The target was glutamine synthetase from Bacteroidales, or possibly a single domain of it. Its binding site lay on helices, where hydrophobic side chains were mixed with polar and charged ones, and the binder was a nanobody of 117 residues. All structures and effects on binding described here were computed, and none was measured in a laboratory.

Target sequence: MKWETYTKKIQIEARVLGDLCMNHIIPVATEYQSMLLDNLYKMRAVFDKEKADRLSKEDAALIEEIADHISAIKTNVDDMVEARKAANKLEDAREKAVAYHDKVEVYFNVIRYHVDKLELIVDNQMWTLPKYRELLFIS

Starting nanobody: QLQLVESGGGLVQAGGSMRLSCAASGFTGLPSVGWHRQAPGKQRELVAKIIVKVINYDDSVKGRFTISRDNTKNTVYLQMNSLKVEDTAVYYCAAIRIVNAIVSDYWGQGTQVTVSS

This is the structural model for those sequences.
Amino acid sequence: MKWETYTKKIQIEARVLGDLCMNHIIPVATEYQSMLLDNLYKMRAVFDKEKADRLSKEDAALIEEIADHISAIKTNVDDMVEARKAANKLEDAREKAVAYHDKVEVYFNVIRYHVDKLELIVDNQMWTLPKYRELLFIS
Amino acid sequence: QLQLVESGGGLVQAGGSMRLSCAASGFTGLPSVGWHRQAPGKQRELVAKIIVKVINYDDSVKGRFTISRDNTKNTVYLQMNSLKVEDTAVYYCAAIRIVNAIVSDYWGQGTQVTVSS
């Protein structure tokens, strides 16, 4: 594979991954998180605090886990974008391809991990997208 | 040093307007914030809340009050229009935070709103 072709492949994959995360994954996960929070507030309106907290403990854990995954995705996508900008300043084709491999592509697995976790949490209720791993199978 | 501080209260004539602010310090985000009020001799009641992007109002203030948020300032606002004497109360900002599945409540000290006829 030529240096320029490899760089272009990773550029496209990084752009698609970032767009998927910001415009599809995070909005769906945020909508589910909003529903869990609303249910938690409704429980607290019906029961005293001690009972409401006991009965909603699992939902509270999910709300927190969703927030952590969303934060990790945003941070890693932003860092990936900055790494792409830095790599794009290199003029030598080999150096640019090495930077894309070493500095940009490394974000793909960590972002995928957090997206996969969100998919599992949301799967049975609200996930209208194909599974993330199915979307990454591009021929 | 997680803190909520209300400001903007005071005396206003019936039919007037007032804007309350709730400044949050030490929070890394405010996914769930609300305004409550307590009139003399009454229990504290929810007025308005923002849950991530969902906004709810008590029926008594719908169309007159607007809750909004500025994430860059970590501040939540309550714009109160067409004020009535019945709106006289101490207004409290409240938030929840979830850490290790534990739900913690945070309350401000309150700001007095007095609506005169």

Residues are numbered sequentially along each chain, not by an antibody scheme. One stretch of the target site ran from T30 to R44 and included L37, L40 and Y41; another ran from K49 to A67 and included A60, I63 and E64. Each mutant was made from, and compared with, the incumbent, the best design up to that point.

## Mutant 1: positions 51 and 98

The swaps I51->L in CDR2 and I98->T in CDR3 were predicted to be very harmful. In the starting nanobody, I51 had rested against target L37, D38 and Y41, and I98 against target A60 and I63. The mutant could not be placed reliably, so its contacts were unknown. A smaller, polar threonine may have suited that hydrophobic patch poorly, but the two effects could not be separated.

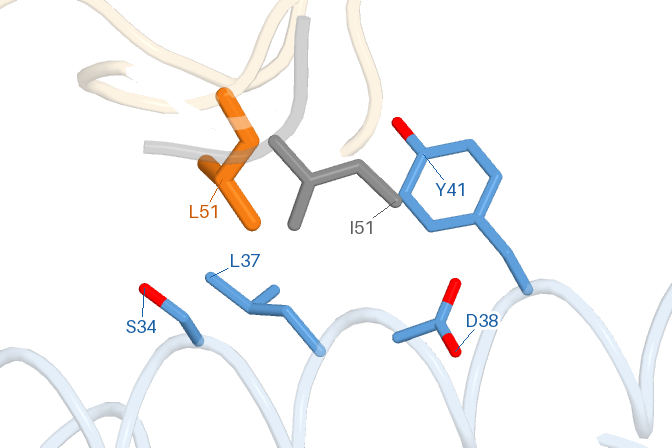
I51->L laid onto the incumbent's pose, with the old side chain gray, the new one orange, and target S34, L37, D38 and Y41 blue. These views use one predicted model apiece and draw its polar contacts as dashes; the discussion ignores those that don't recur across predictions.

## Mutant 2: positions 31 and 54

With P31->Y in CDR1 and V54->R in CDR2, the nanobody was predicted to bind more tightly. Proline had only grazed target L37, whereas tyrosine lay against L37, I63 and A67. Valine had hardly reached target S34, whereas arginine leaned on S34 and M35 and formed a salt bridge with E31. Hydrophobic burial, charge pairing or both could explain the gain. This mutant became the incumbent.

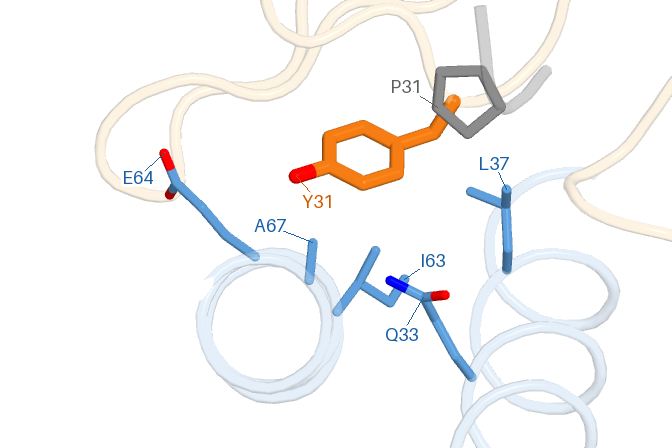
P31->Y beside target Q33, L37, I63, E64 and A67.

## Mutant 3: positions 52 and 98

The pair V52->F and I98->V came out far behind in the prediction. Phenylalanine extended the CDR2 contact from target S34 to T30, Q33 and L37, while the shortened residue 98 lost target I63. Binder Y31 also lost target L37 and I63, and binder I51 lost target Y41. The added contacts apparently could not make up for disturbed hydrophobic packing.

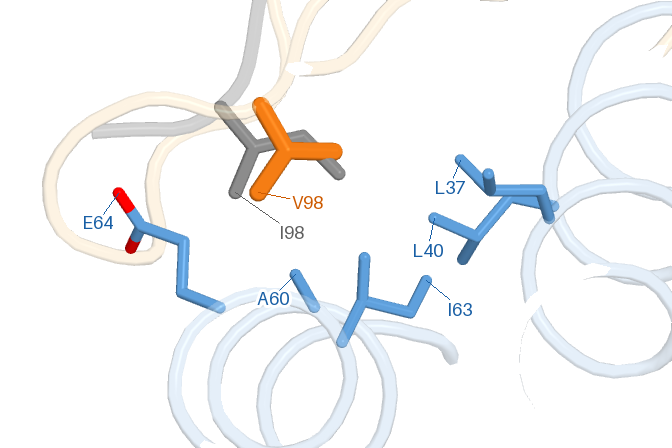
I98->V among target L37, L40, A60, I63 and E64.

## Mutant 4: positions 96 and 101

After I96->F and A101->G, both in CDR3, the modelled interaction got weaker. Phenylalanine kept the contact with target Y41 and added L40. Glycine retained the backbone hydrogen bond to target E64 but had no methyl group to set against A61. That loss, a more flexible loop or the bulk of the new ring may have been responsible.

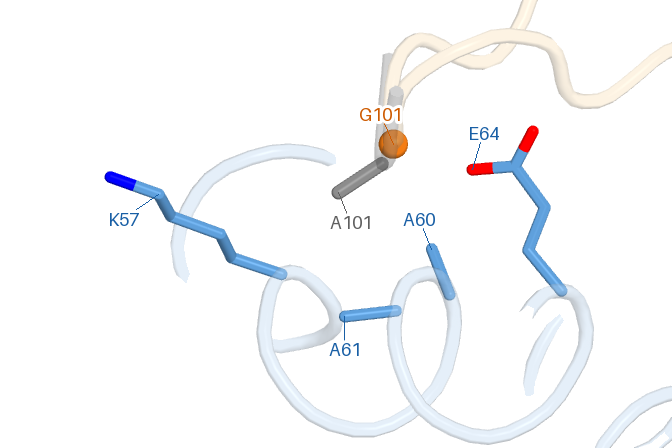
A101->G near target K57, A60, A61 and E64.

## Mutant 5: positions 31 and 32

Two CDR1 swaps, Y31->F and S32->T, were predicted to be harmless but no improvement, and were not kept. Phenylalanine covered target L37, I63 and A67 as tyrosine had, which suggested that the ring mattered more than its hydroxyl. Threonine settled against target Y41, which serine had only brushed.

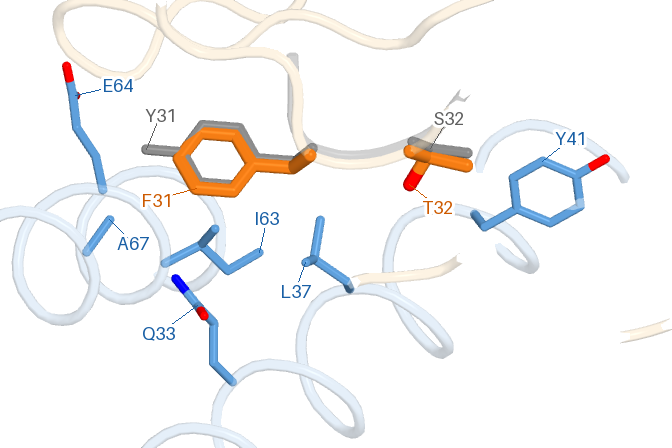
Y31->F and S32->T with target L37, Y41, I63 and A67.

## Mutant 6: positions 31 and 101

Combining Y31->S with A101->G was predicted to destabilize the complex. Serine made no lasting contact where the ring had covered target L37, I63 and A67, and glycine again gave up target A61. Both swaps removed nonpolar surface from the interface, so either could have contributed.

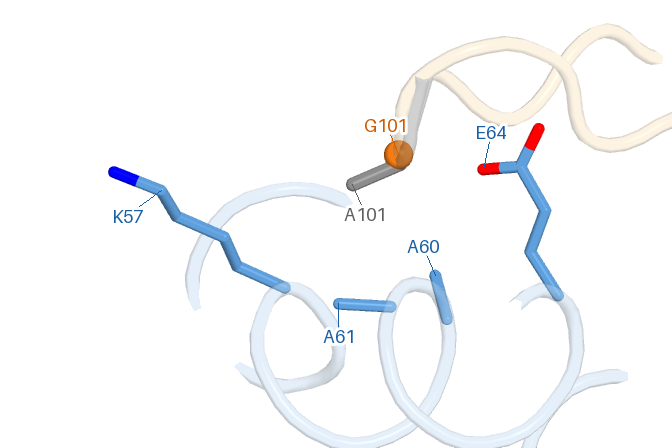
A101->G facing target K57, A60, A61 and E64.

## Mutant 7: positions 51 and 53

The CDR2 swaps I51->L and K53->T left predicted binding about the same. Leucine kept target L37 and Y41, reached D38 and made a backbone hydrogen bond to S34. Threonine touched target T30, as lysine had, and added hydrogen bonds to E31 and S34. Such bonds replace ones made with water, which may be why they brought no net gain. The incumbent stayed.

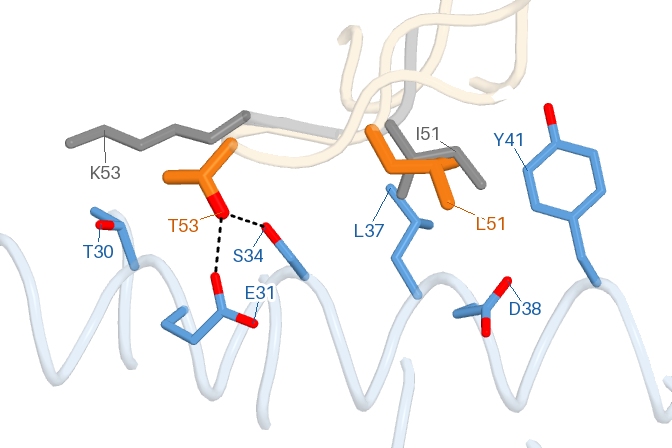
I51->L and K53->T alongside target T30, E31, S34, L37, D38 and Y41.

## Mutant 8: position 103

On its own, V103->Q in CDR3 was predicted to be harmful. Valine had nestled against target L40 and R44. Glutamine kept target L40, reached D53 and hydrogen-bonded to R44 and S56. The cost of desolvating and ordering its longer, polar side chain probably outweighed the new bonds.

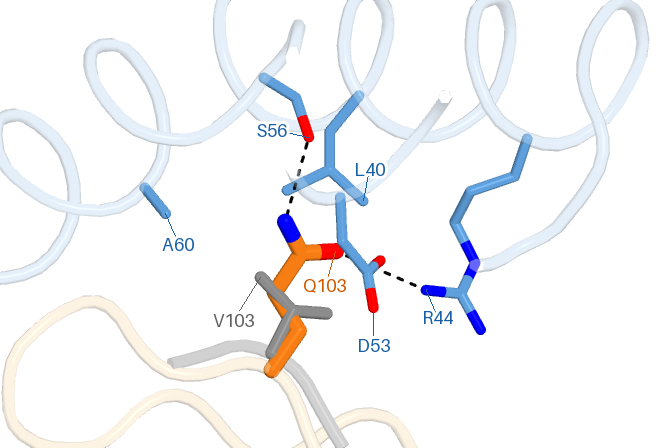
V103->Q among target L40, R44, D53 and S56.

## Mutant 9: positions 52 and 101

The mutant carrying V52->G and A101->S was predicted to bind more weakly. Glycine all but lost valine's contact with target S34, while serine preserved alanine's contacts with target A61 and E64. Elsewhere, binder Y31 lost target L37 and I63, and binder K53 lost target T30. A loosened CDR2 was a plausible cause, though neither swap was isolated.

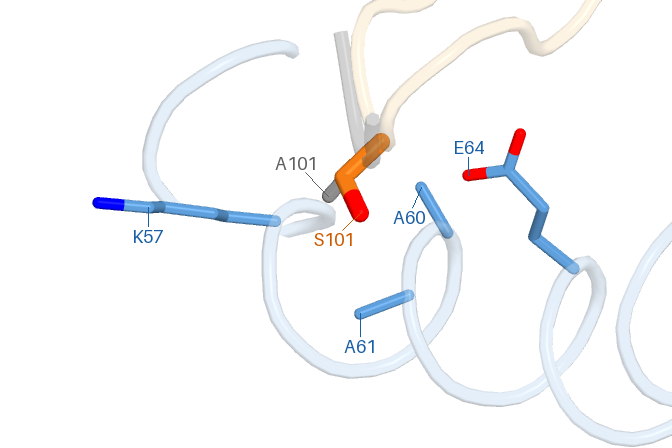
A101->S near target K57, A60, A61 and E64.

## Mutant 10: positions 32 and 51

Together, S32->G and I51->L came out ahead in the prediction, and both passed into a new incumbent. Leucine added target D38 to isoleucine's contacts with L37 and Y41. Serine had skimmed target L37 and Y41, and glycine skimmed only L37. Because leucine had brought no gain when paired with K53->T, glycine may have helped CDR1 settle, but these small contact changes did not establish a cause.

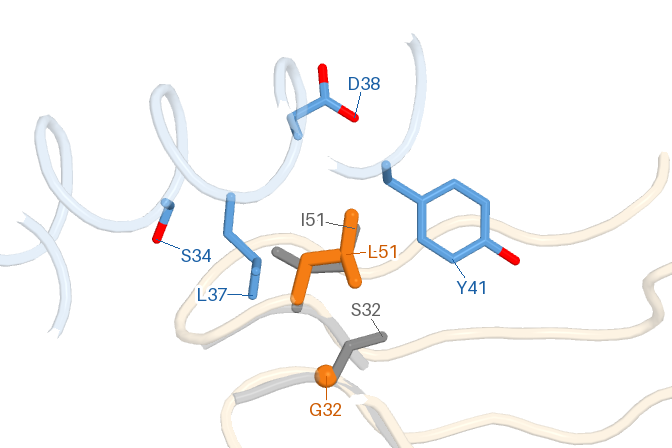
I51->L and S32->G with target S34, L37, D38 and Y41.

## Mutant 11: positions 31 and 98

With Y31->D and I98->E, the modelled interaction became far weaker. In the incumbent, Y31 had covered target L37, I63, E64 and A67, and I98 had met target A60, I63 and E64. No dependable binding arrangement emerged for the mutant. Two carboxylates would probably have been costly to bury on this patch, and repelled by target E64.

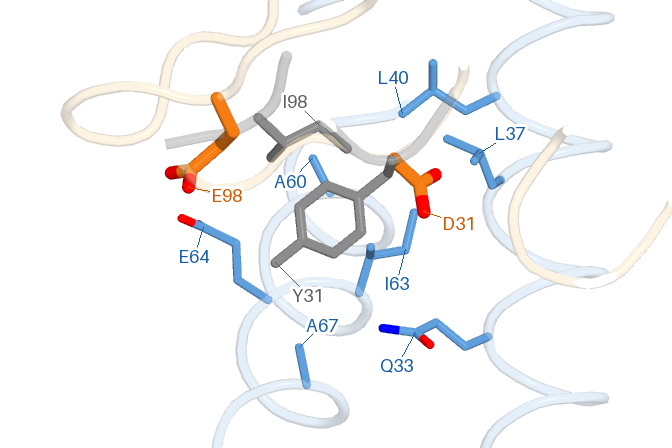
I98->E and Y31->D laid onto the incumbent's pose, near target L37, A60, I63, E64 and A67.

## Mutant 12: positions 49 and 98

The binder swaps K49->M in CDR2 and I98->H were predicted to destabilize the complex severely. Lysine had lain against target Y41, and isoleucine against target A60, I63 and E64. The mutant's position was too uncertain to assign contacts. A flat, polar histidine may have fitted badly in place of isoleucine, although a cost from methionine could not be excluded.

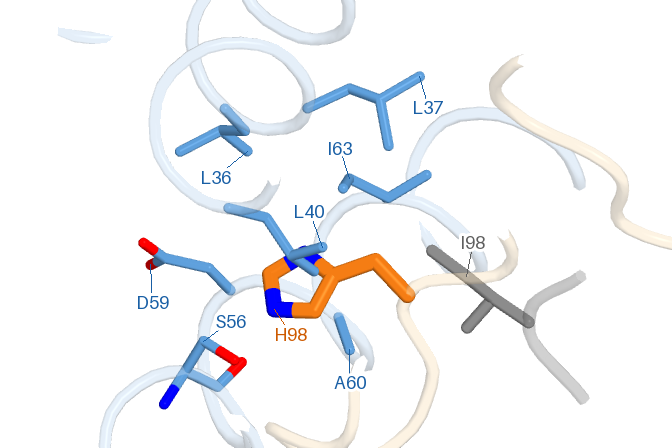
I98->H laid onto the incumbent's pose, among target L37, L40, A60 and I63.

## Mutant 13: positions 31 and 99

Y31->N with V99->S came out behind in the prediction. Asparagine kept target L37 but lost I63, E64 and A67. In CDR3, residue 99 scarcely reached target E64 as either valine or serine, so the missing ring seemed the likelier cause. Binder V52 also lost target S34, and binder I98 lost target E64.

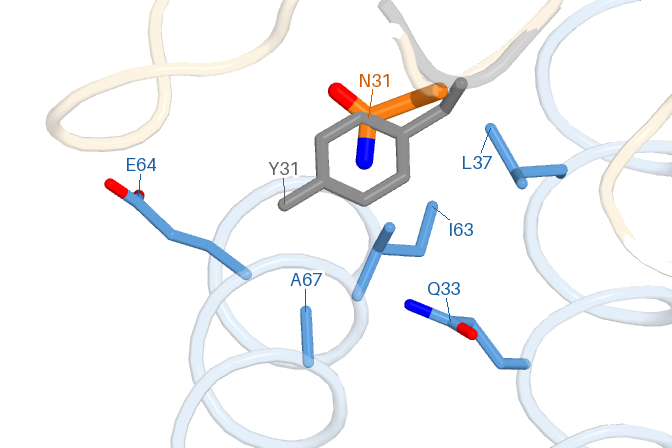
Y31->N beside target Q33, L37, I63, E64 and A67.

## Mutant 14: position 53

Tried alone, K53->T was predicted to be neutral and was not retained. Threonine kept lysine's contact with target T30 and its backbone hydrogen bond to S34, and again added hydrogen bonds to E31 and S34. As before, these seemed only to repay the cost of displacing water.

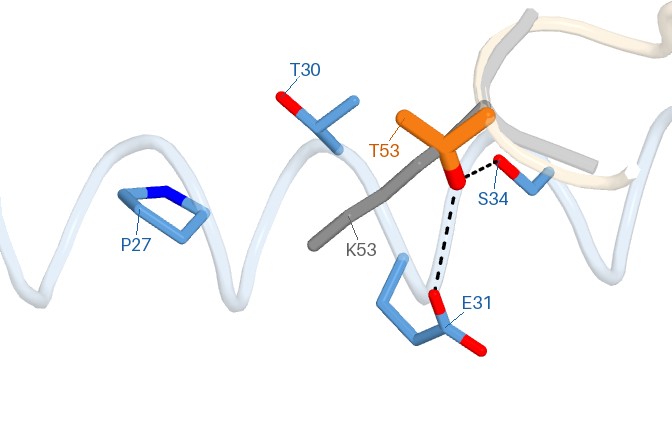
K53->T near target P27, T30, E31 and S34.

## Mutant 15: position 101

The single swap A101->Y finished about level in the prediction, leaving the incumbent in place. Tyrosine preserved the contact with target A61 and the backbone bond to E64, while also leaning on E64 and hydrogen-bonding to E65. Binder I98 lost its own contact with target E64, which may have offset these additions.

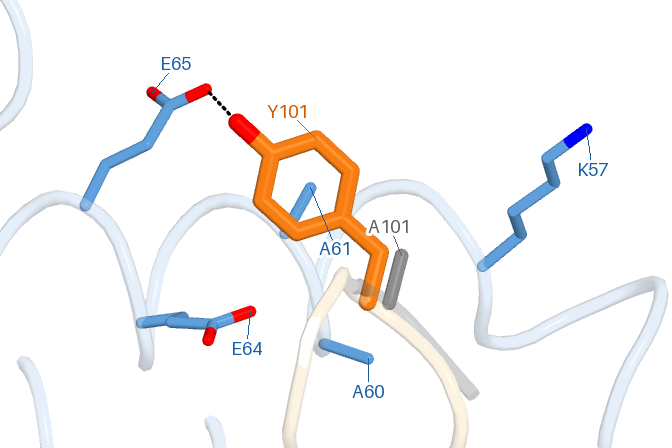
A101->Y with target K57, A60, A61, E64 and E65.

## Mutant 16: positions 52 and 105

The conservative swaps V52->L and D105->E were predicted to be harmless, with no gain to carry forward. Leucine touched target Q33, S34 and L37 just as valine had. In CDR3, glutamate maintained the salt bridge with target R44 and also lay against it, while binder V103 lost its backbone bond to target K49. Both positions seemed to accept a longer side chain of similar chemistry.

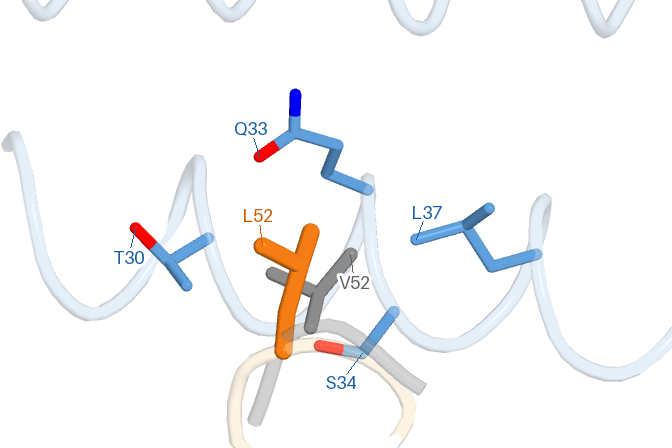
V52->L against target T30, Q33, S34 and L37.

## Mutant 17: position 53

The swap K53->V was predicted to be helpful and was kept. Like lysine, valine touched target T30 and made a backbone hydrogen bond to S34. Binder L51 gained a backbone bond to target S34, while binder Y31 and K49 lost target L37 and Y41, respectively. Threonine had produced the same extra bond without benefit, so the contacts did not explain the gain. Valine has a similar shape but no hydroxyl, and may have been cheaper to desolvate.

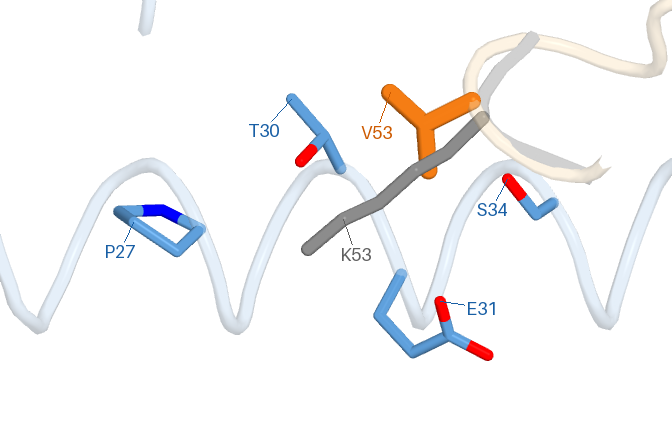
K53->V near target P27, T30, E31 and S34.

## What the target favored

Mutant 17 was the best design overall and came out far ahead of the start in the prediction. It carried P31->Y, S32->G, I51->L, K53->V and V54->R.

Final nanobody: QLQLVESGGGLVQAGGSMRLSCAASGFTGLYGVGWHRQAPGKQRELVAKILVVRINYDDSVKGRFTISRDNTKNTVYLQMNSLKVEDTAVYYCAAIRIVNAIVSDYWGQGTQVTVSS

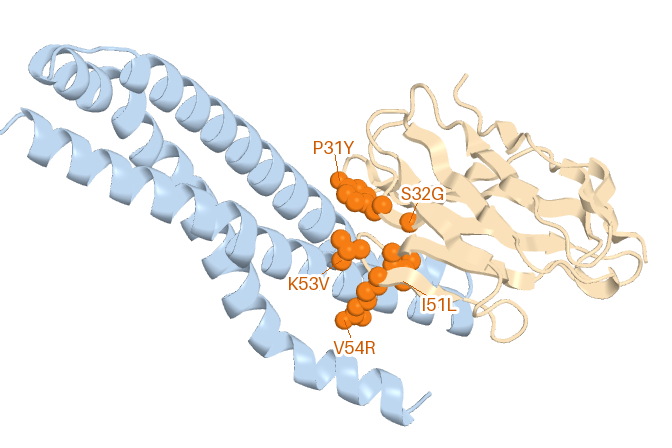
The final complex, with the target pale blue, the binder pale orange and the side chains that differ from the start as orange spheres.

The predictions favored hydrophobic cover around target I63, supplied by an aromatic ring at binder position 31 and isoleucine at 98. Tyrosine and phenylalanine both served at 31, whereas mutants with small polar or acidic residues there fell behind. Every mutant that replaced I98 fell far behind, although each carried a second swap.

Along target T30 to Y41, the favored CDR2 had aliphatic residues at 51 and 52, valine at 53, and arginine at 54 paired with target E31. Backbone hydrogen bonds tied this loop to target S34. In CDR3, I96 lay on target Y41, V103 lay on target L40, and an acidic residue at 105 paired with target R44. The backbone of binder residues 100 and 101 bonded to target E64, with alanine or tyrosine acceptable at 101.

The predictions argued against glutamine at binder position 103 and, less directly because the swaps were paired, against glycine at 52 or 101 and phenylalanine at 52 or 96. Overall, they favored nonpolar side chains of suitable size over additional side-chain hydrogen bonds.